Designing a minibinder for a bacterial HTH arsR-type domain-containing protein

The target is a bacterial HTH arsR-type domain-containing protein.

Target sequence: MKDHDMLAVLKALSNETRLNILCWLREPEKLEPDLPEVIKQEFPGSVCVGSIQEKSGLAQSVISSYLASLLKSGLLESRRYGQYTYYRLNEKGIDAFLEQFAAKLKAKK

Starting binder: GFTPYERRVLEEFRRAIRRALRRLARQGASLEEAVRRARRLFRRYESVYSGLSREALAVMARFVARFLYVEFILN

The predicted pose of the binder on its target:
Amino acid sequence: MKDHDMLAVLKALSNETRLNILCWLREPEKLEPDLPEVIKQEFPGSVCVGSIQEKSGLAQSVISSYLASLLKSGLLESRRYGQYTYYRLNEKGIDAFLEQFAAKLKAKK
Amino acid sequence: GFTPYERRVLEEFRRAIRRALRRLARQGASLEEAVRRARRLFRRYESVYSGLSREALAVMARFVARFLYVEFILN
Repeated sequence: MKDHDMLAVLKALSNETRLNILCWLREPEKLEPDLPEVIKQEFPGSVCVGSIQEKSGLAQSVISSYLASLLKSGLLESRRYGQYTYYRLNEKGIDAFLEQFAAKLKAKK
Repeated sequence: GFTPYERRVLEEFRRAIRRALRRLARQGASLEEAVRRARRLFRRYESVYSGLSREALAVMARFVARFLYVEFILN
């Protein structure tokens, strides 16, 4: 992960609601208990944007902007099924960030 | 009759809508909330599973009506 990518992640995490979205997606079944089977099989652990908006209580435009930020920073991944977009944690992106960040904090000049 | 694809979607939807409405009833949801949630699930299936015939969609609607009736009208 390049320094540019790390800064993008840190900026994305600097907002309480964006952080909360990540935490909610750790337990996706609480937001999306009725996930269609094709999505369970092909994109497990995902949640429709509408379910995230409902949990947050914020305007759709705000949630869409926050999801776009988290997607661009590599913390989420998405797929479209019909007219609905589903989001889930990008575990590889999150793990890469945590590893690089920890290494940077331990590095000596 | 229905295609094998449609039969699988119809059976999946039947189970999903029954489970969702039973859960809402146990949680004390109102009939109005149950109708809103059922409509949302119906529209999601309609959009996610492309190519369903008008007849298959009608059967899905009948499942919604049946389980709303059983769980929220009959008590």

All structures and binding effects here are predictions from modelled interfaces, not measurements.

The first candidate changes the binder's E to D at position 12 and F to Y at position 42, and scores below the starting design, which remains the incumbent. Binder E12, in helix 1, rests against target E37 and hydrogen-bonds to its backbone, while F42 in helix 2 has no lasting contact. The candidate cannot be placed confidently. Aspartate may be too short to reach, though neither edit is isolated.

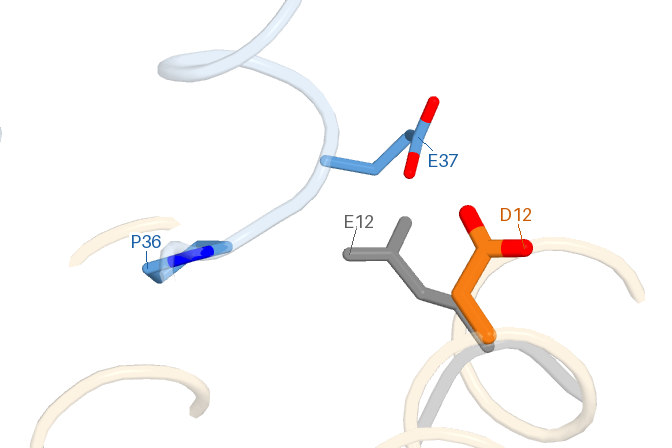
E to D at binder position 12 near target P36 and E37, with the old side chain gray, the new one orange and target residues blue. Throughout, dashed lines are the polar contacts of just the one model drawn; a bond that most other predictions lack is treated as absent in the text.

Candidate 2 combines I to V at position 17, L to E at 31, Y to F at 45 and R to K at 66. The modelled interface improves greatly, and all four edits enter the incumbent. Only position 45, in helix 2, contacts the target, with either ring lying against P36. Binder V48 now meets that proline too. Losing the hydroxyl may suit this nonpolar patch, but the other edits could contribute.

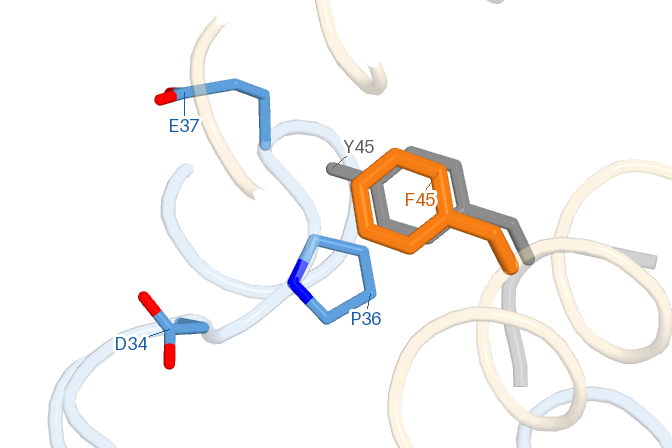
Y to F at position 45, with target D34, P36 and E37.

Candidate 3, E to L at position 12, is predicted to bind far worse. Leucine's side chain cannot hydrogen-bond to the backbone of target E37, and no reliable pose emerges. Nonpolar bulk appears to be a poor substitute for glutamate here.

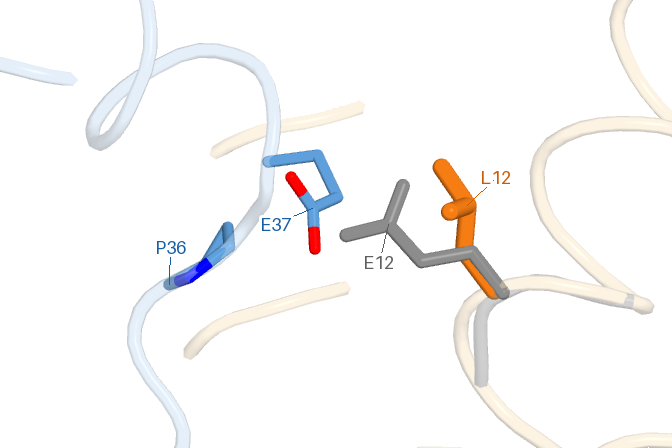
E to L at position 12, overlaid on the earlier pose beside target P36 and E37.

Candidate 4 makes E to L at position 31, F to Y at 45, K to L at 66 and I to V at 73, and scores far below the incumbent. The hydroxyl returns to the ring that meets target P36, while the other positions had no stable contacts. With the binding mode uncertain, the contacts do not explain so large a loss.

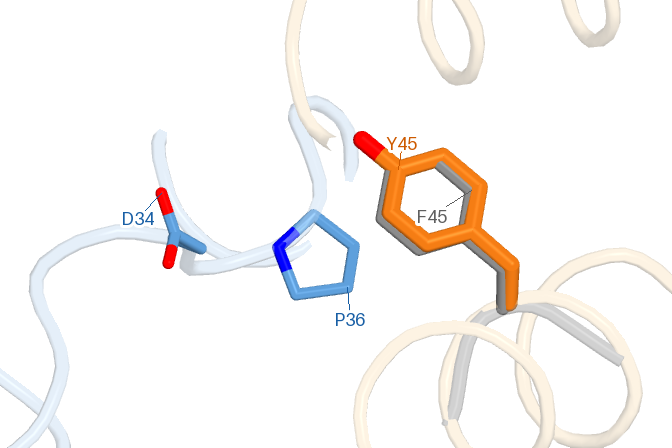
F to Y at position 45, with target D34 and P36.

In candidate 5, R to E at position 40 and F to L at 45 are expected to hurt greatly. Binder R40, in helix 2, forms a salt bridge with target E54, which glutamate would tend to repel. Leucine also removes the flat ring facing target P36. Either could explain why no dependable pose is found.

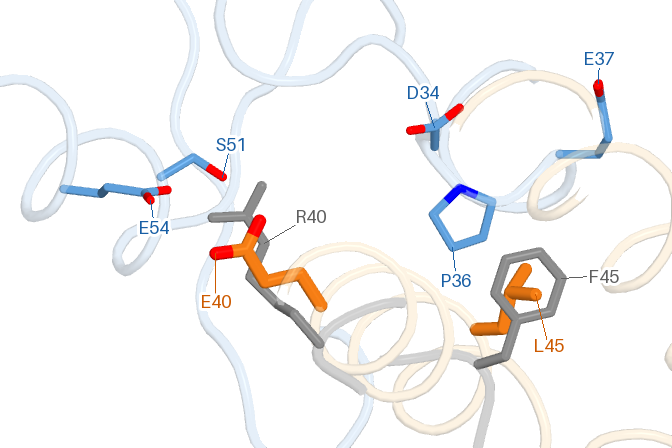
R to E at 40 and F to L at 45, overlaid on the earlier pose near target P36, S51 and E54.

Candidate 6 changes only E to H at position 12, and the modelled interface deteriorates sharply. Its placement is unresolved. Histidine can form hydrogen bonds, so polarity alone seems insufficient at the backbone of target E37. Glutamate's reach and carboxylate geometry may both matter.

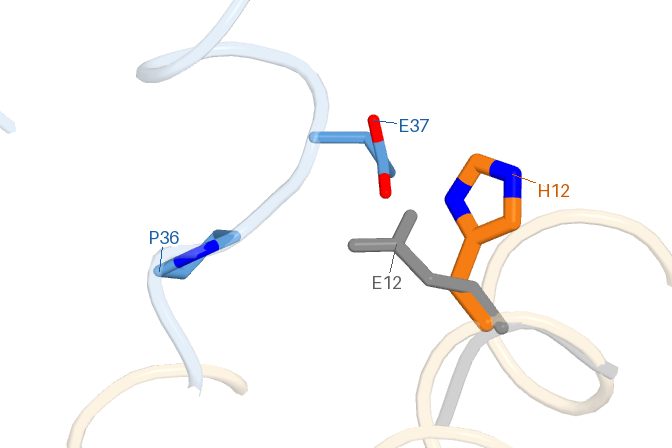
E to H at position 12, overlaid on the earlier pose beside target P36 and E37.

Candidate 7 pairs E to K at position 12 with R to P at 40 and is predicted to bind much worse, with no trustworthy pose. Lysine's charged amine cannot accept a hydrogen bond from the backbone of target E37. Proline gives up the salt bridge to target E54 and may also distort helix 2.

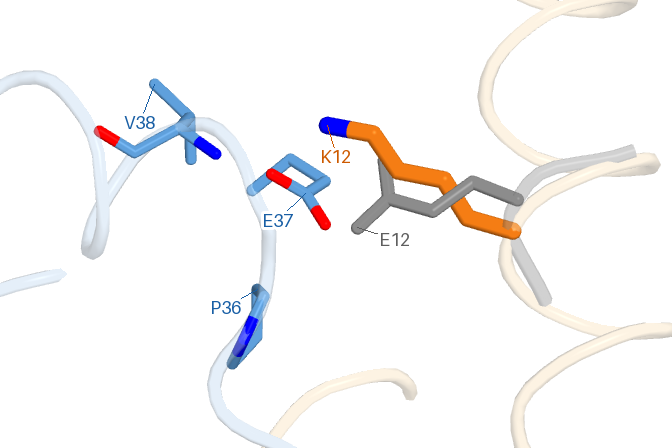
E to K at position 12, overlaid on the earlier pose near target P36, E37 and V38.

Candidate 8 carries E to M at position 12, R to M at 23, R to K at 43 and Y to F at 49, which together are expected to reduce affinity greatly. Besides E12, the binder loses R23, which lies against target P33 and pairs with D34. It also loses the hydroxyl of loop residue Y49, the likely partner for the backbone of target E37 and V38. The pose is uncertain, and these losses cannot be separated.

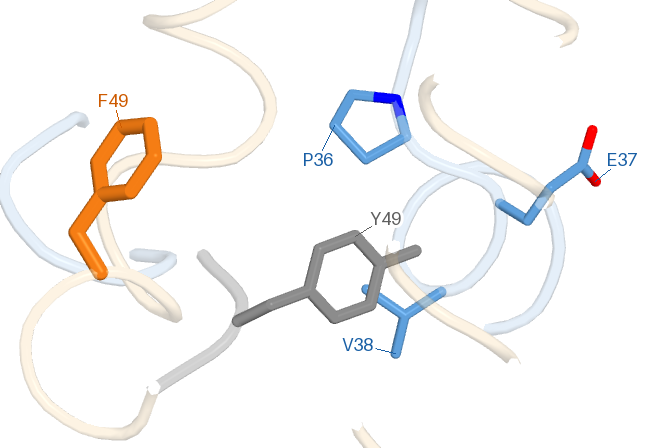
Y to F at position 49, overlaid on the earlier pose near target P36, E37 and V38.

Candidate 9, E to A at position 46, scores above the incumbent and replaces it. Neither side chain holds a target contact, but neighbouring binder S47 regains packing against target Q83, as in the starting design. Alanine favors helices and may steady this end of helix 2.

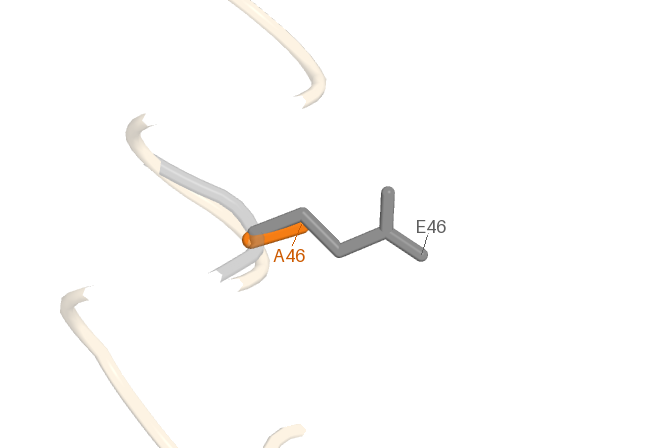
E to A at position 46, with no target residue close enough to draw.

With A to D at position 20, R to K at 43, F to N at 45 and V to M at 48, candidate 10 is predicted to bind far worse. Binder A20 grazes target D34, so aspartate could bring repulsion. Asparagine removes the ring on target P36, and methionine may crowd the space V48 fills among target P36, I39 and Y81. No reliable pose distinguishes these explanations.

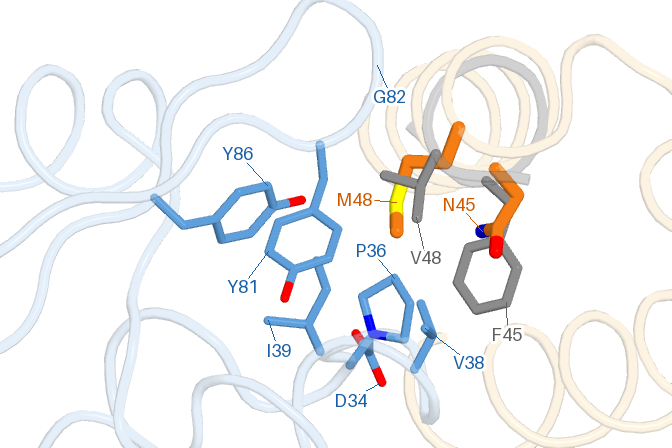
V to M at 48 and F to N at 45, overlaid on the earlier pose near target P36, I39 and Y81.

Candidate 11 introduces R to N at position 40, R to Y at 44, F to W at 45 and S to A at 47. The modelled interface deteriorates greatly. Packing on target C48, Y84 and P36 survives, and tryptophan also reaches target L35. However, the edited positions lose salt bridges to target E54 and E32 and hydrogen bonds to S51 and the Q83 backbone. Binder E12 and R37 lose their polar links too. A new hydrogen bond from binder R43 to target Y84 apparently cannot compensate.

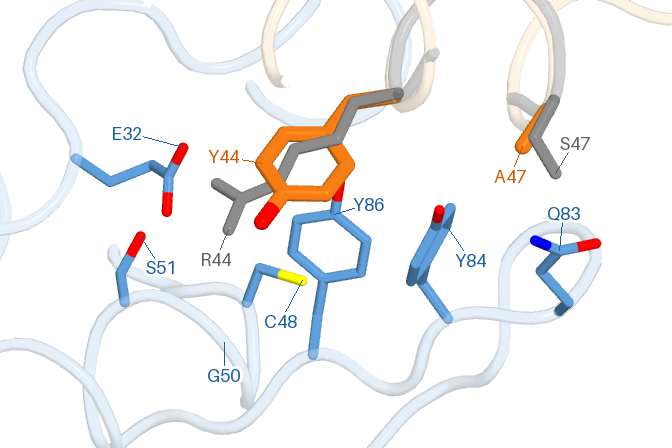
R to Y at 44 and S to A at 47, with target E32, C48, S51, Q83 and Y84.

Candidate 12 has A to R at position 20, E to F at 31, R to M at 44 and M to W at 60, and scores far below the incumbent. Binder R20 gains a salt bridge to target D34, while positions 31 and 60 make no lasting contact. Binder M44 lies against target E32, P36 and Y86 but lacks arginine's salt bridge and hydrogen bond, and V48 leaves target Y81. Those losses may outweigh the gain.

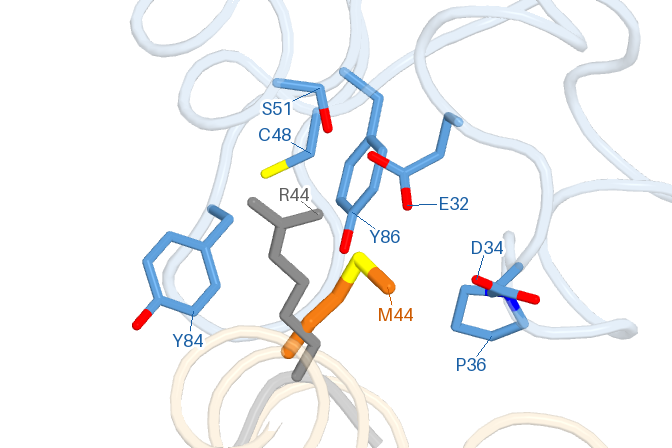
R to M at position 44, with target E32, P36, S51 and Y86.

R to L at position 43 and Y to F at 49, in candidate 13, are expected to hurt severely. The candidate has no convincing pose. Binder R43 only brushes target Y84, so the likelier cause is losing the Y49 hydroxyl beside the backbone of target E37 and V38, although that edit is not tested alone.

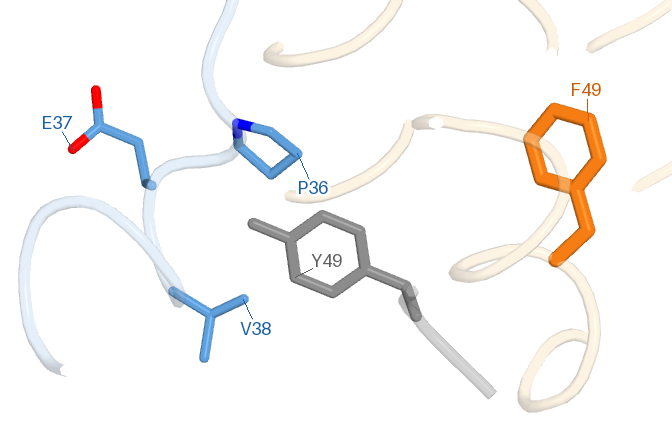
Y to F at position 49, overlaid on the earlier pose beside target P36, E37 and V38.

Candidate 14 makes R to Y at position 37, F to Y at 45, S to V at 47 and Y to E at 49. It is predicted to bind much worse and cannot be placed reliably. The edits remove a positive partner for target E54, the serine hydroxyl near target Q83 and the loop's ring over target P36 and V38. Any of these could matter.

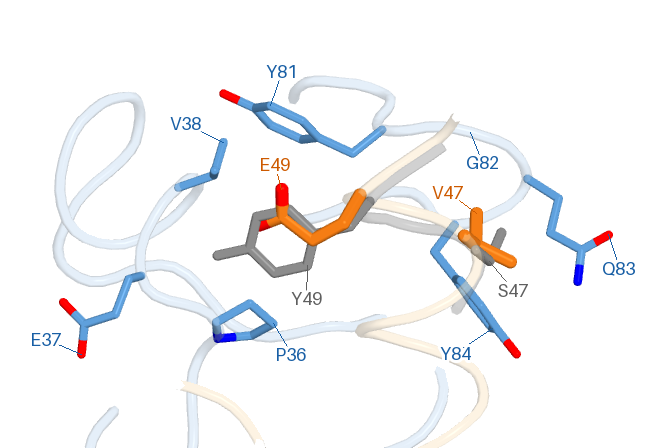
S to V at 47 and Y to E at 49, with target P36, V38, Q83 and Y84.

Candidate 15, R to E at position 44 with F to Y at 45, scores below the incumbent. Binder E44 puts a negative charge near target E32, formerly a salt-bridge partner. Y45 still meets target P36, but V48 slips off it, and S47 loses packing on target Q83. New hydrogen bonds, from E44 to target Y86 and R40 to target S51, may soften the loss.

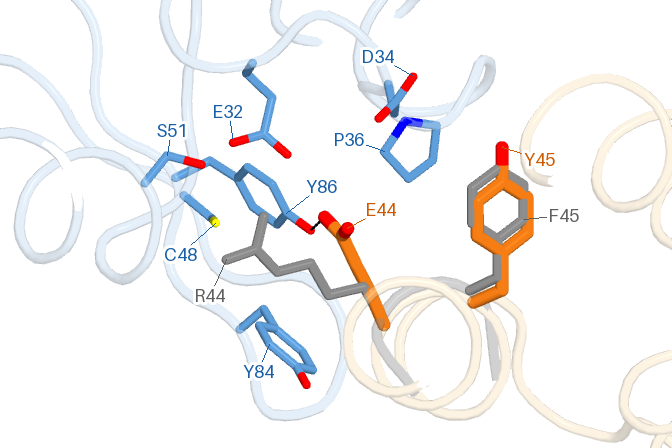
R to E at 44 and F to Y at 45, with target E32, P36, Y84 and Y86.

In candidate 16, E to K at position 12 and R to T at 44 are expected to reduce affinity sharply. The pose is again unresolved without glutamate facing target E37. Threonine also cannot form a salt bridge with target E32 and is probably too short to span target C48, S51 and Y84.

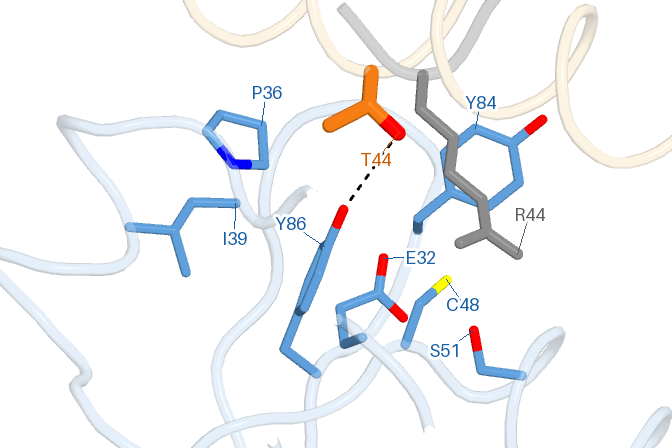
R to T at position 44, with target E32, C48, S51 and Y84.

Candidate 17 changes L to V at position 21 and A to G at 61. The modelled interface improves, and both edits are kept. These positions, in helices 1 and 3, hold no target contact before or after, but binder L41 now rests against target D34. The smaller residues may let the helices settle differently.

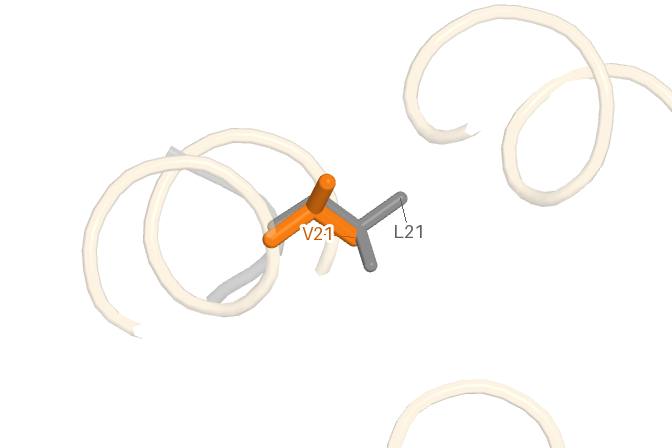
L to V at position 21, with no target residue close enough to draw.

Candidate 17 is the best overall, combining its own edits with those of candidates 2 and 9. It has a confidently modelled interface and is predicted to bind far better than the starting design.

Final binder: GFTPYERRVLEEFRRAVRRAVRRLARQGASEEEAVRRARRLFRRFASVYSGLSREALAVMGRFVAKFLYVEFILN

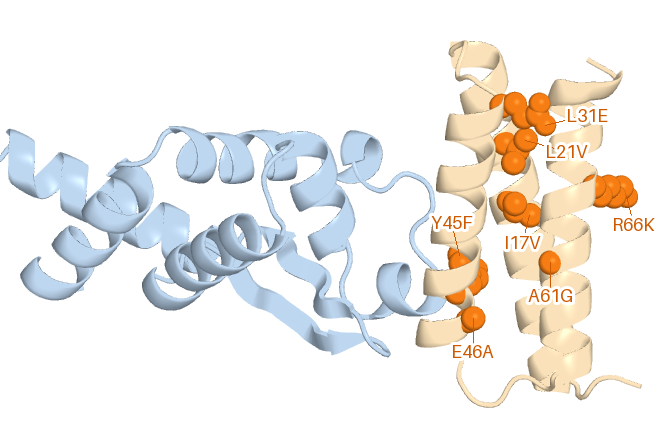
The final complex, with the target pale blue, the binder pale orange and side chains that differ from the start as orange spheres.

The predictions favor a binder that surrounds target P36 with nonpolar surface: phenylalanine at 45, a compact valine at 48 and tyrosine at 49. They also favor hydrogen bonds to the target backbone, from E12 to E37, Y49 to E37 and V38, and S47 to Q83. Arginines meet the target's acidic residues, with R23 at D34, R37 and R40 at E54, and R44 at E32. Among these positions, only glutamate at 12 is supported by single edits, while the rest depend on contacts and combined edits.

The predictions argue against replacing E12, neutralizing or reversing those arginines, or removing the Y49 hydroxyl, even though a ring without a hydroxyl appears to suit position 45. The modelled gains come with the polar contacts preserved and with modest edits, mostly to smaller side chains that do not themselves touch the target.